A helical minibinder against a Rap1a domain protein

Our target is a protein from the bacterial family Acetobacteraceae that contains a Rap1a immunity protein domain. The site we are looking at is mostly helical, with a few loop residues, and it mixes small and bulky nonpolar side chains with charged ones.

Here is the target's sequence: MKRLVLIALAGACLAPVTGHAQRISPMQAGNFARVCAKPAGASVCDAYITGMADAGALSKINDRNEGDASAPAGFCIPPSENAASMRSKVMGWLKAHSDSLSKPVGESVFRALHDSYPCSVKK

And here is the starting design, a helical minibinder of 86 residues: GSEAEEELRELVEDLLKMMQLGIEDGRNIAKAIEEASGGSKSKIALAKLAEERFARYIDNAAKKLLKDTGYDPEEAEKVMEKARNQ

Predicted structure:
Amino acid sequence: MKRLVLIALAGACLAPVTGHAQRISPMQAGNFARVCAKPAGASVCDAYITGMADAGALSKINDRNEGDASAPAGFCIPPSENAASMRSKVMGWLKAHSDSLSKPVGESVFRALHDSYPCSVKK
Amino acid sequence: GSEAEEELRELVEDLLKMMQLGIEDGRNIAKAIEEASGGSKSKIALAKLAEERFARYIDNAAKKLLKDTGYDPEEAEKVMEKARNQ
Repeated sequence: MKRLVLIALAGACLAPVTGHAQRISPMQAGNFARVCAKPAGASVCDAYITGMADAGALSKINDRNEGDASAPAGFCIPPSENAASMRSKVMGWLKAHSDSLSKPVGESVFRALHDSYPCSVKK
Repeated sequence: GSEAEEELRELVEDLLKMMQLGIEDGRNIAKAIEEASGGSKSKIALAKLAEERFARYIDNAAKKLLKDTGYDPEEAEKVMEKARNQ
């Protein structure tokens, strides 16, 4: 999990780094859109979007396994979907929602996935 | 040319900054799942798995970016550390 971060933390700066991590202003969605429109940025953007997609999918699977099938899912990405398609939909969503470009990328990507991959109404 | 080289360096540095923010976002997502868990051990375990997968995807993308561009891994860590401290 924090393999790159752990290397940077070799100096044993646990508490200040944690507090400073709260100071890290998330990259704005506009900056995400700019770098992700470039071919060299695609794999990094796919990694970010796939990570968020997996977090949502795992949370929904767990709710169902514990018998809480009524728990709302943030988004429902079909198993046939792929990273390039998800990136395309996220980028299209950002173009259509210019007010999101000044917001943190995590919030905007979550909303883009939510709107692009609606869940069925029955669970 | 050197102009093309500078543009690539700037793109790599922007992507490294995004990777650092992505690691933090994976942690925040996992924390949000854990806080919504109501103490459920299975939900807490899934939050940690989600964080691990998020970090793994970012790490794999970082390794590919550095390999494809030849950007010095030690300099990459300095860029990510600077982003973490801003």

All structures and effects on binding here are computed estimates, and none has been tested by experiment.

The binder meets the target with its first two helices. Helix 1 lies against target residues such as M27, V35 and V44, while helix 2 follows the target from V44 to N62. We make each mutant from the best design so far, which I call the reference, and compare the two.

We begin with Y57K, in helix 2. The binder's tyrosine rests against target A47, T50, G51 and D54, and forms a hydrogen bond with D54. The mutation is disfavored by the calculation, so the starting design remains the reference. The mutant has no reliable placement on the target. Lysine might seem a good partner for an aspartate, but a flexible chain probably cannot cover this patch as a flat ring does.

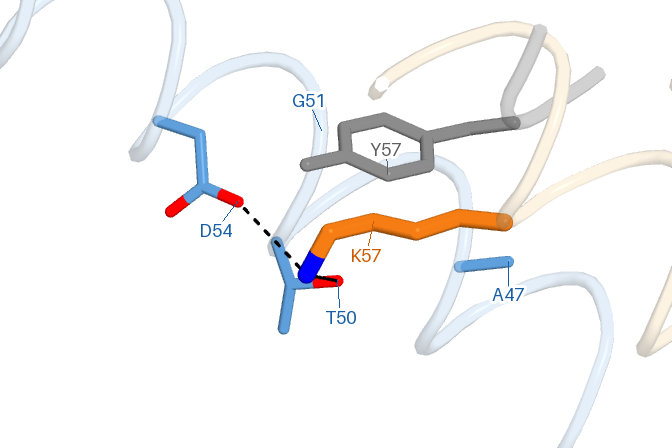
Y57K beside target A47, T50, G51 and D54, with the old side chain in gray, the new one in orange and target residues in blue. In every panel, a dashed line is a polar contact in that particular model; the discussion ignores those that don't recur across predictions.

Next door is I58L, where the binder's isoleucine touches target A47. Predicted binding is stronger, and this mutant becomes the reference. The leucine keeps A47 and also reaches target Y48, and the binder shifts on the site. Leucine branches farther from the backbone and generally suits a helix better, so either shape or helix stability could contribute.

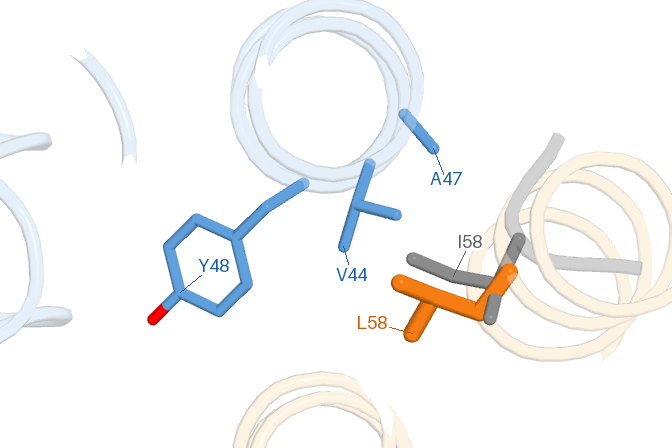
I58L with target V44, A47 and Y48.

Carrying I58L forward, we try F54L. This helix 2 phenylalanine lies against target Y48, G51 and M52. The modelled interaction gets much weaker. Leucine still meets Y48 and G51 but loses M52, which suggests that being hydrophobic is not enough here and that the ring's reach and breadth matter.

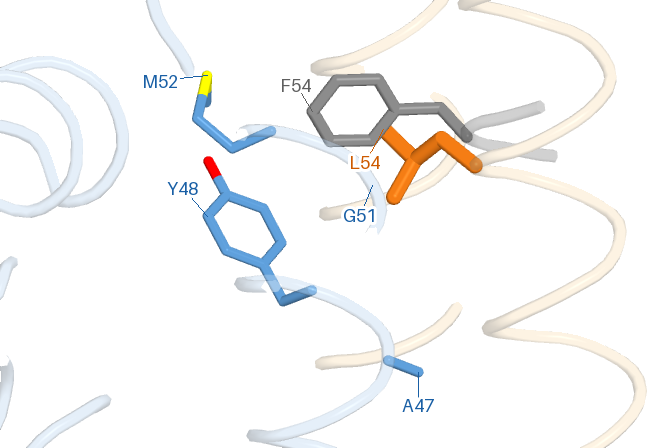
F54L with target A47, Y48, G51 and M52.

Y57N takes us back to the tyrosine that spans the target from A47 to D54. This mutation is computed to be highly unfavorable, and the bound arrangement becomes uncertain. Asparagine can donate a hydrogen bond, but it is probably too short to do so while also covering the tyrosine's patch.

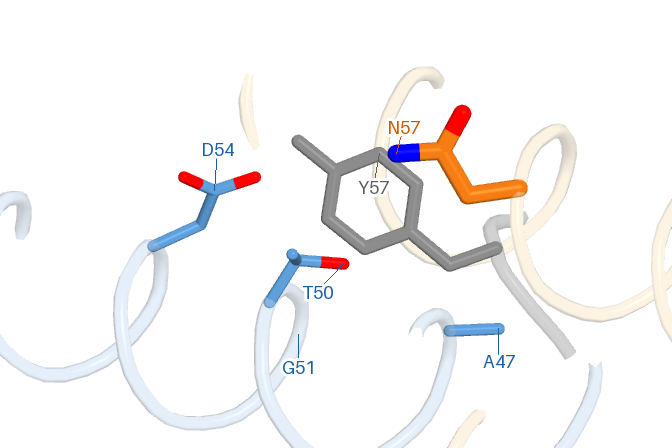
Y57N with target A47, T50, G51 and D54.

Over in helix 1, L21K replaces a leucine that sits against P26 and M27 in a target loop. Predicted binding is far weaker, with no trustworthy structure for the complex. Proline and methionine offer a nonpolar surface, which presumably gives a charged amine little in return for the water it must shed.

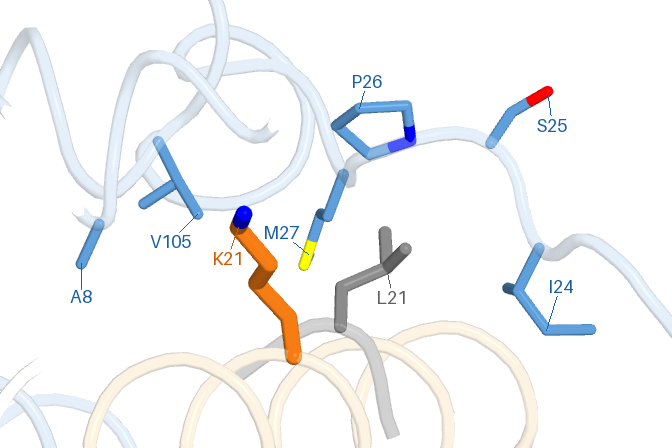
L21K with target A8, I24, S25, P26, M27 and V105.

Now consider Y57D, which puts an aspartate in place of the ring that hydrogen-bonds to target D54. The calculation strongly disfavors it and cannot place the binder with confidence. Repulsion between the two aspartates may add to the trouble, but neutral asparagine also fares badly, so the missing tyrosine is the simpler explanation.

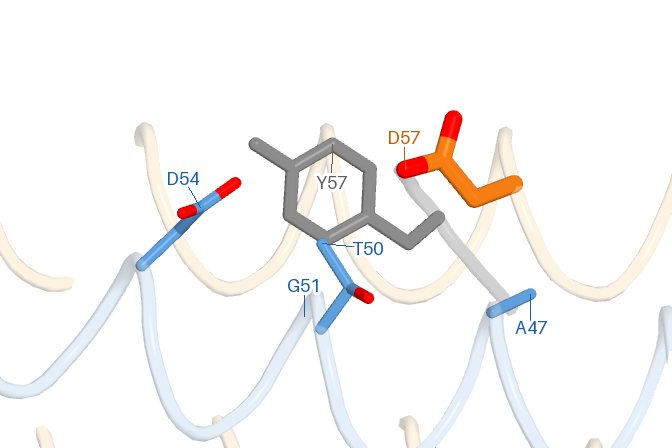
Y57D with target A47, T50, G51 and D54.

With L21S, the leucine on target P26 and M27 becomes a small, uncharged serine. This is predicted to be highly deleterious, and no dependable binding mode emerges. Charge alone therefore seems not to explain this position. What serine and lysine likely share is the loss of leucine's nonpolar fit against the loop.

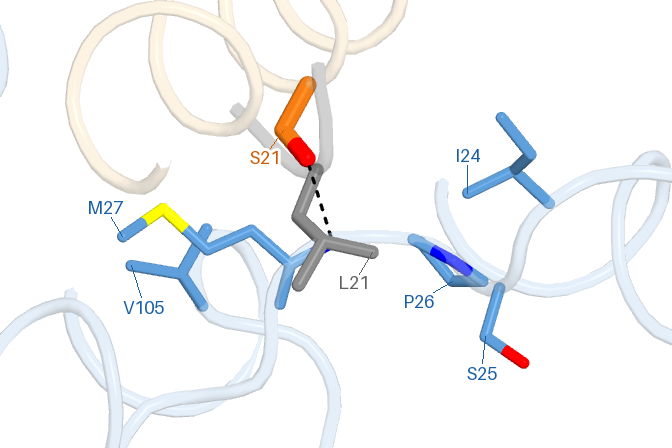
L21S with target I24, S25, P26, M27 and V105.

E77Q moves us to helix 3, where the glutamate has no consistent contact with the target. The mutation is predicted to be neutral, and we keep the reference. Glutamine finds no lasting partner either, so the charge at this position appears to matter little to the interface.

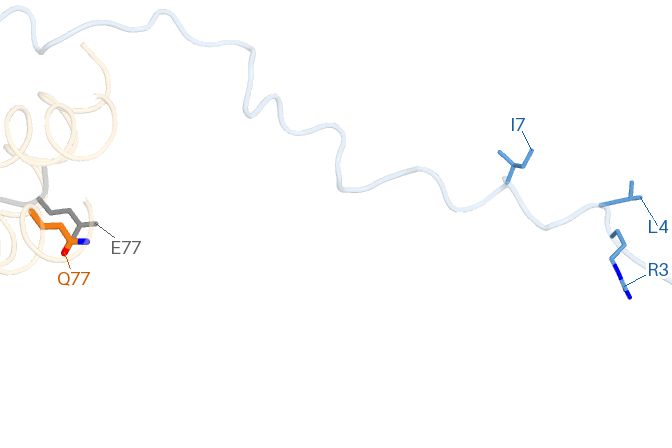
E77Q with target R3, L4 and I7.

I23R changes a helix 1 isoleucine that also has no regular contact with the target. The modelled interaction becomes far weaker, and the binder's position is left in doubt. The interface contacts do not explain this. One possibility is that the isoleucine supports the binder's own fold.

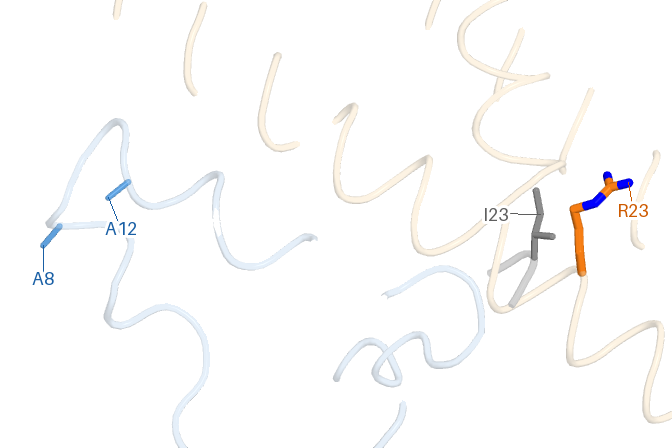
I23R with target A8 and A12.

Y57A trims the tyrosine lying over target A47, T50, G51 and D54 down to a methyl group. It is computed to be very unfavorable, again without a reliable complex. Because alanine is very comfortable in helices, the loss probably comes from removing the ring and its hydroxyl rather than from disturbing the backbone.

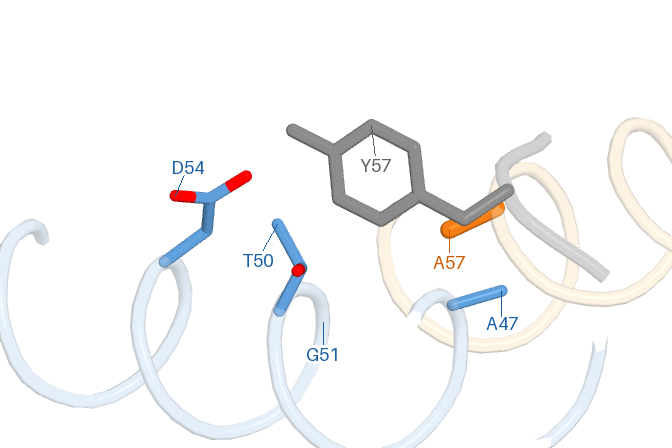
Y57A with target A47, T50, G51 and D54.

Let's turn to D14H, in helix 1. In the reference, this aspartate makes a salt bridge with target R34. Predicted binding is much weaker, and we cannot say with confidence how the mutant sits. Histidine is mostly uncharged at neutral pH, so the likely cost is the loss of a negative partner for the arginine.

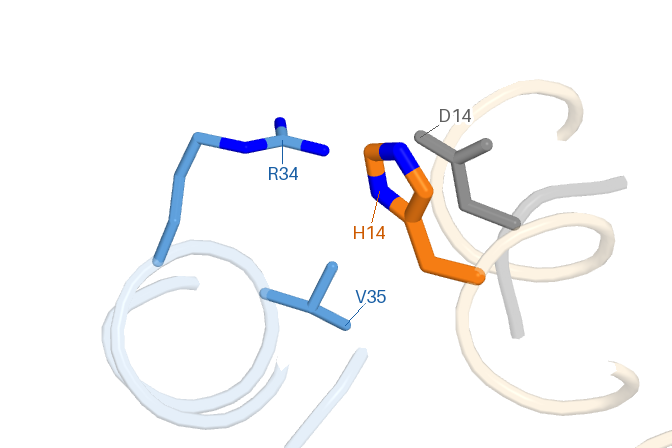
D14H, with the mutant overlaid on the reference's pose, beside target R34 and V35.

I23W puts a large aromatic side chain in place of the isoleucine that lacks a steady partner on the target. The calculation heavily disfavors it and gives no convincing placement. Contacts again offer no explanation. Since both arginine and tryptophan are larger than isoleucine, the position may simply have limited room.

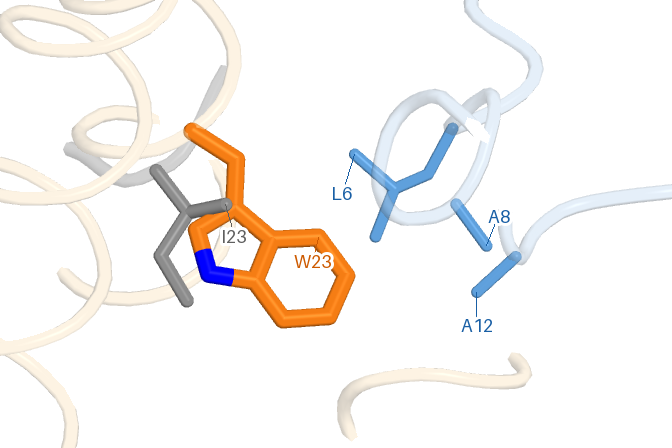
I23W with target L6, A8 and A12.

D14E adds one methylene group to the acid that pairs with target R34. The modelled interaction gets stronger, so our reference is now D14E+I58L. Glutamate keeps the salt bridge and also leans on target V35, as the binder adjusts its position. Together with the histidine result, this suggests that the negative charge matters and that extra length lets the side chain pair and pack at once.

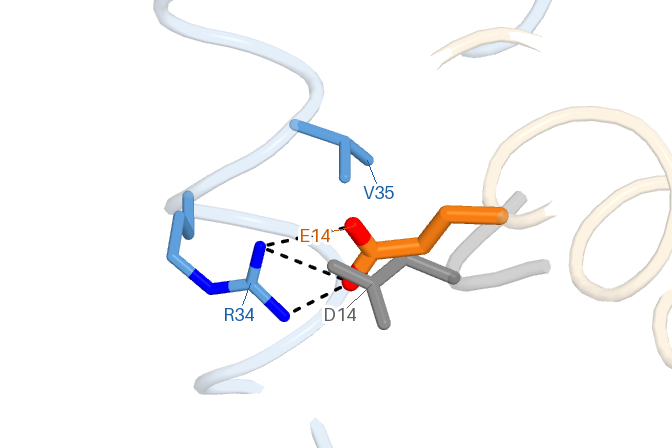
D14E with target R34 and V35.

The neighboring mutation, L15F, changes a leucine nestled among target V35, G41 and V44. It is predicted to be strongly deleterious, and the geometry of the complex becomes unreliable. Both side chains are hydrophobic, so I would suspect shape: a rigid ring may be too large for the space that leucine fills.

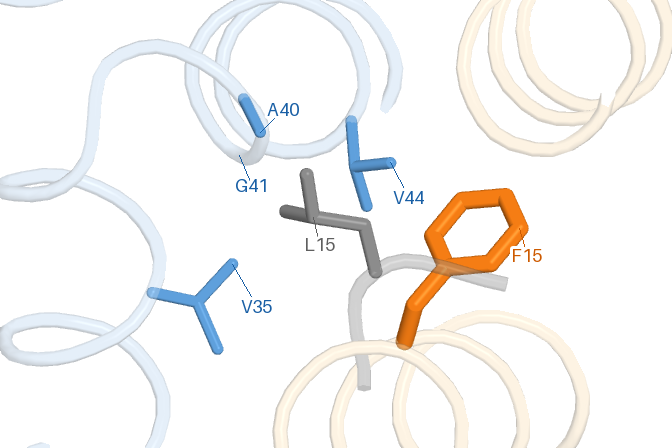
L15F with target V35, A40, G41 and V44.

Farther along helix 1 is D25Q. The aspartate touches target Y48 and forms a hydrogen bond with it. Predicted binding falls sharply, with no well-defined placement. Glutamine can form hydrogen bonds too, but it is longer and uncharged, and either difference could spoil the pairing. This one mutant cannot separate the two.

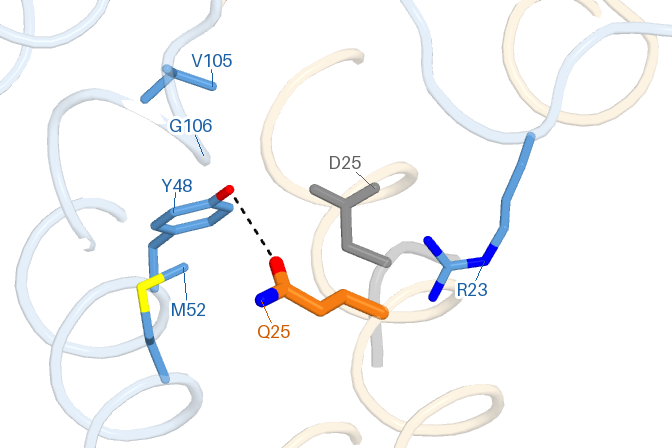
D25Q with target R23, Y48, M52, V105 and G106.

Back in helix 2, A50I enlarges an alanine that touches target A55. The calculation strongly favors it, and the reference becomes D14E+A50I+I58L. Isoleucine has the same partner, A55, but contacts change elsewhere. Binder L46 now meets target S59, binder R53 meets target L58, and binder A61 meets target S43. Meanwhile, packing is lost between binder K43 and target N62, binder L58 and target Y48, and binder R53 and target D54, although that pair keeps its salt bridge. Plausibly, the larger side chain fills spare room over the small target alanine and helix 2 settles differently.

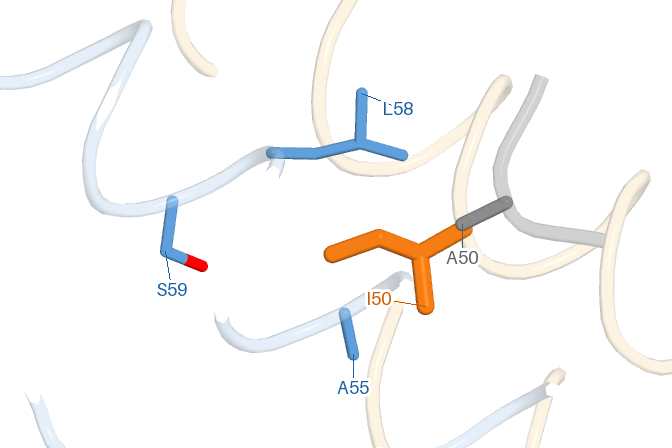
A50I with target A55, L58 and S59.

D68E lengthens a helix 2 aspartate that makes no persistent contact with the target. Predicted binding is essentially unchanged, and the mutation is not carried forward. The glutamate stays out of steady contact too, which probably explains the result. Elsewhere, binder I29 picks up target L9 and binder R53 regains its packing against target D54, without a clear computed benefit.

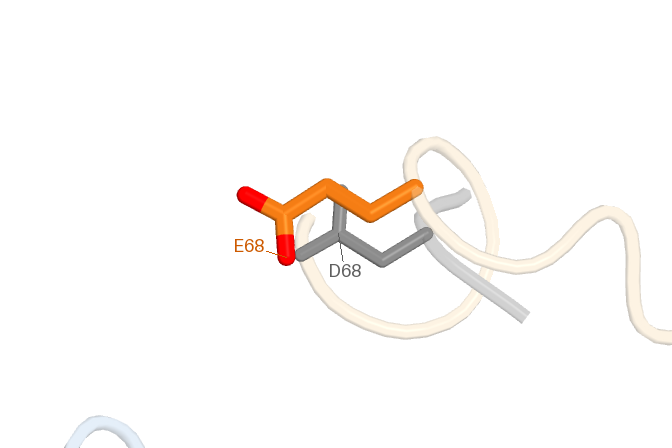
D68E, with no target residue near enough to be drawn.

R53M replaces the helix 2 arginine that forms a salt bridge with target D54 and lies against target L58. The modelled interaction gets weaker, so the arginine stays. Methionine touches target G51, D54, A55 and L58, while binder L58 recovers target Y48 and binder A61 loses target S43. The broader packing apparently does not make up for the lost salt bridge, a reminder that the kind of contact matters as well as its extent.

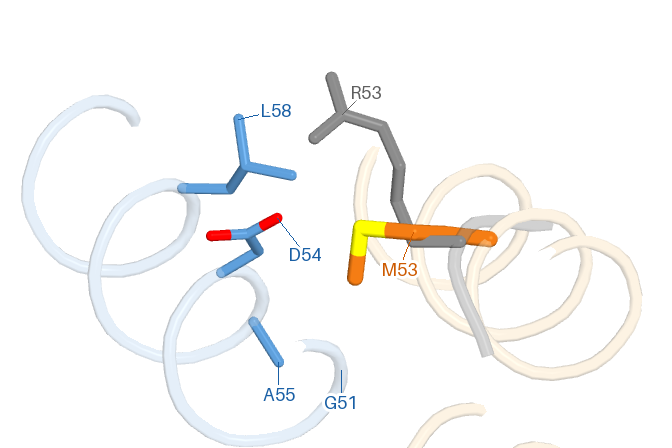
R53M with target G51, D54, A55 and L58.

The best design of the series is therefore D14E+A50I+I58L. Its predicted binding is far stronger than that of the starting design, and its interface is modelled with confidence.

Here is its sequence: GSEAEEELRELVEELLKMMQLGIEDGRNIAKAIEEASGGSKSKIALAKLIEERFARYLDNAAKKLLKDTGYDPEEAEKVMEKARNQ

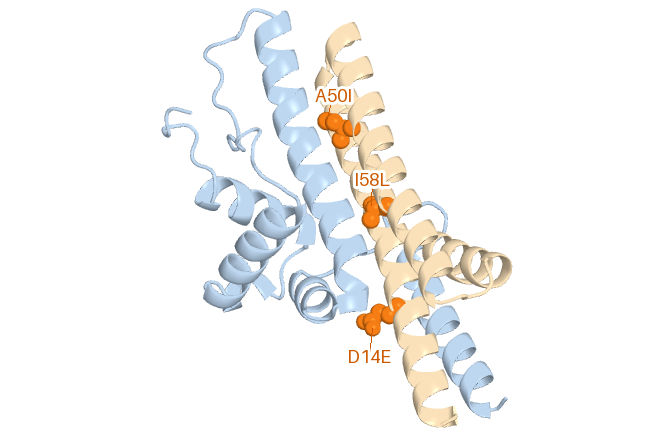
The whole final complex, with the target in pale blue, the binder in pale orange and the side chains of D14E+A50I+I58L as orange spheres.

So what does this target want from a binder? On helix 1, the predictions favor an acid at position 14 facing target R34, with glutamate preferred to aspartate. They favor keeping leucine at 15 against target V35 and G41, leucine at 21 against target M27, and aspartate at 25 to hydrogen-bond with target Y48.

On helix 2, they favor aromatic rings around target G51, with binder F54 reaching target M52 and binder Y57 bonding to target D54. Over the target's small alanines they favor branched nonpolar side chains: isoleucine at 50 on A55, the largest predicted gain, and leucine at 58 on A47. Arginine at 53 supplies the opposite charge for target D54. In the final model, binder S40, S42 and K43 also make polar contacts with target E66, though no mutant tests their importance.

The predictions argue against giving up either ring, removing the charges at binder positions 14, 25 and 53, making 21 polar, or putting phenylalanine at 15. Conservative mutations at 68 and 77 are computed to be neutral, but a lack of target contact does not make a position free to change: at 23, the predictions favor keeping isoleucine and avoiding the bulkier arginine and tryptophan.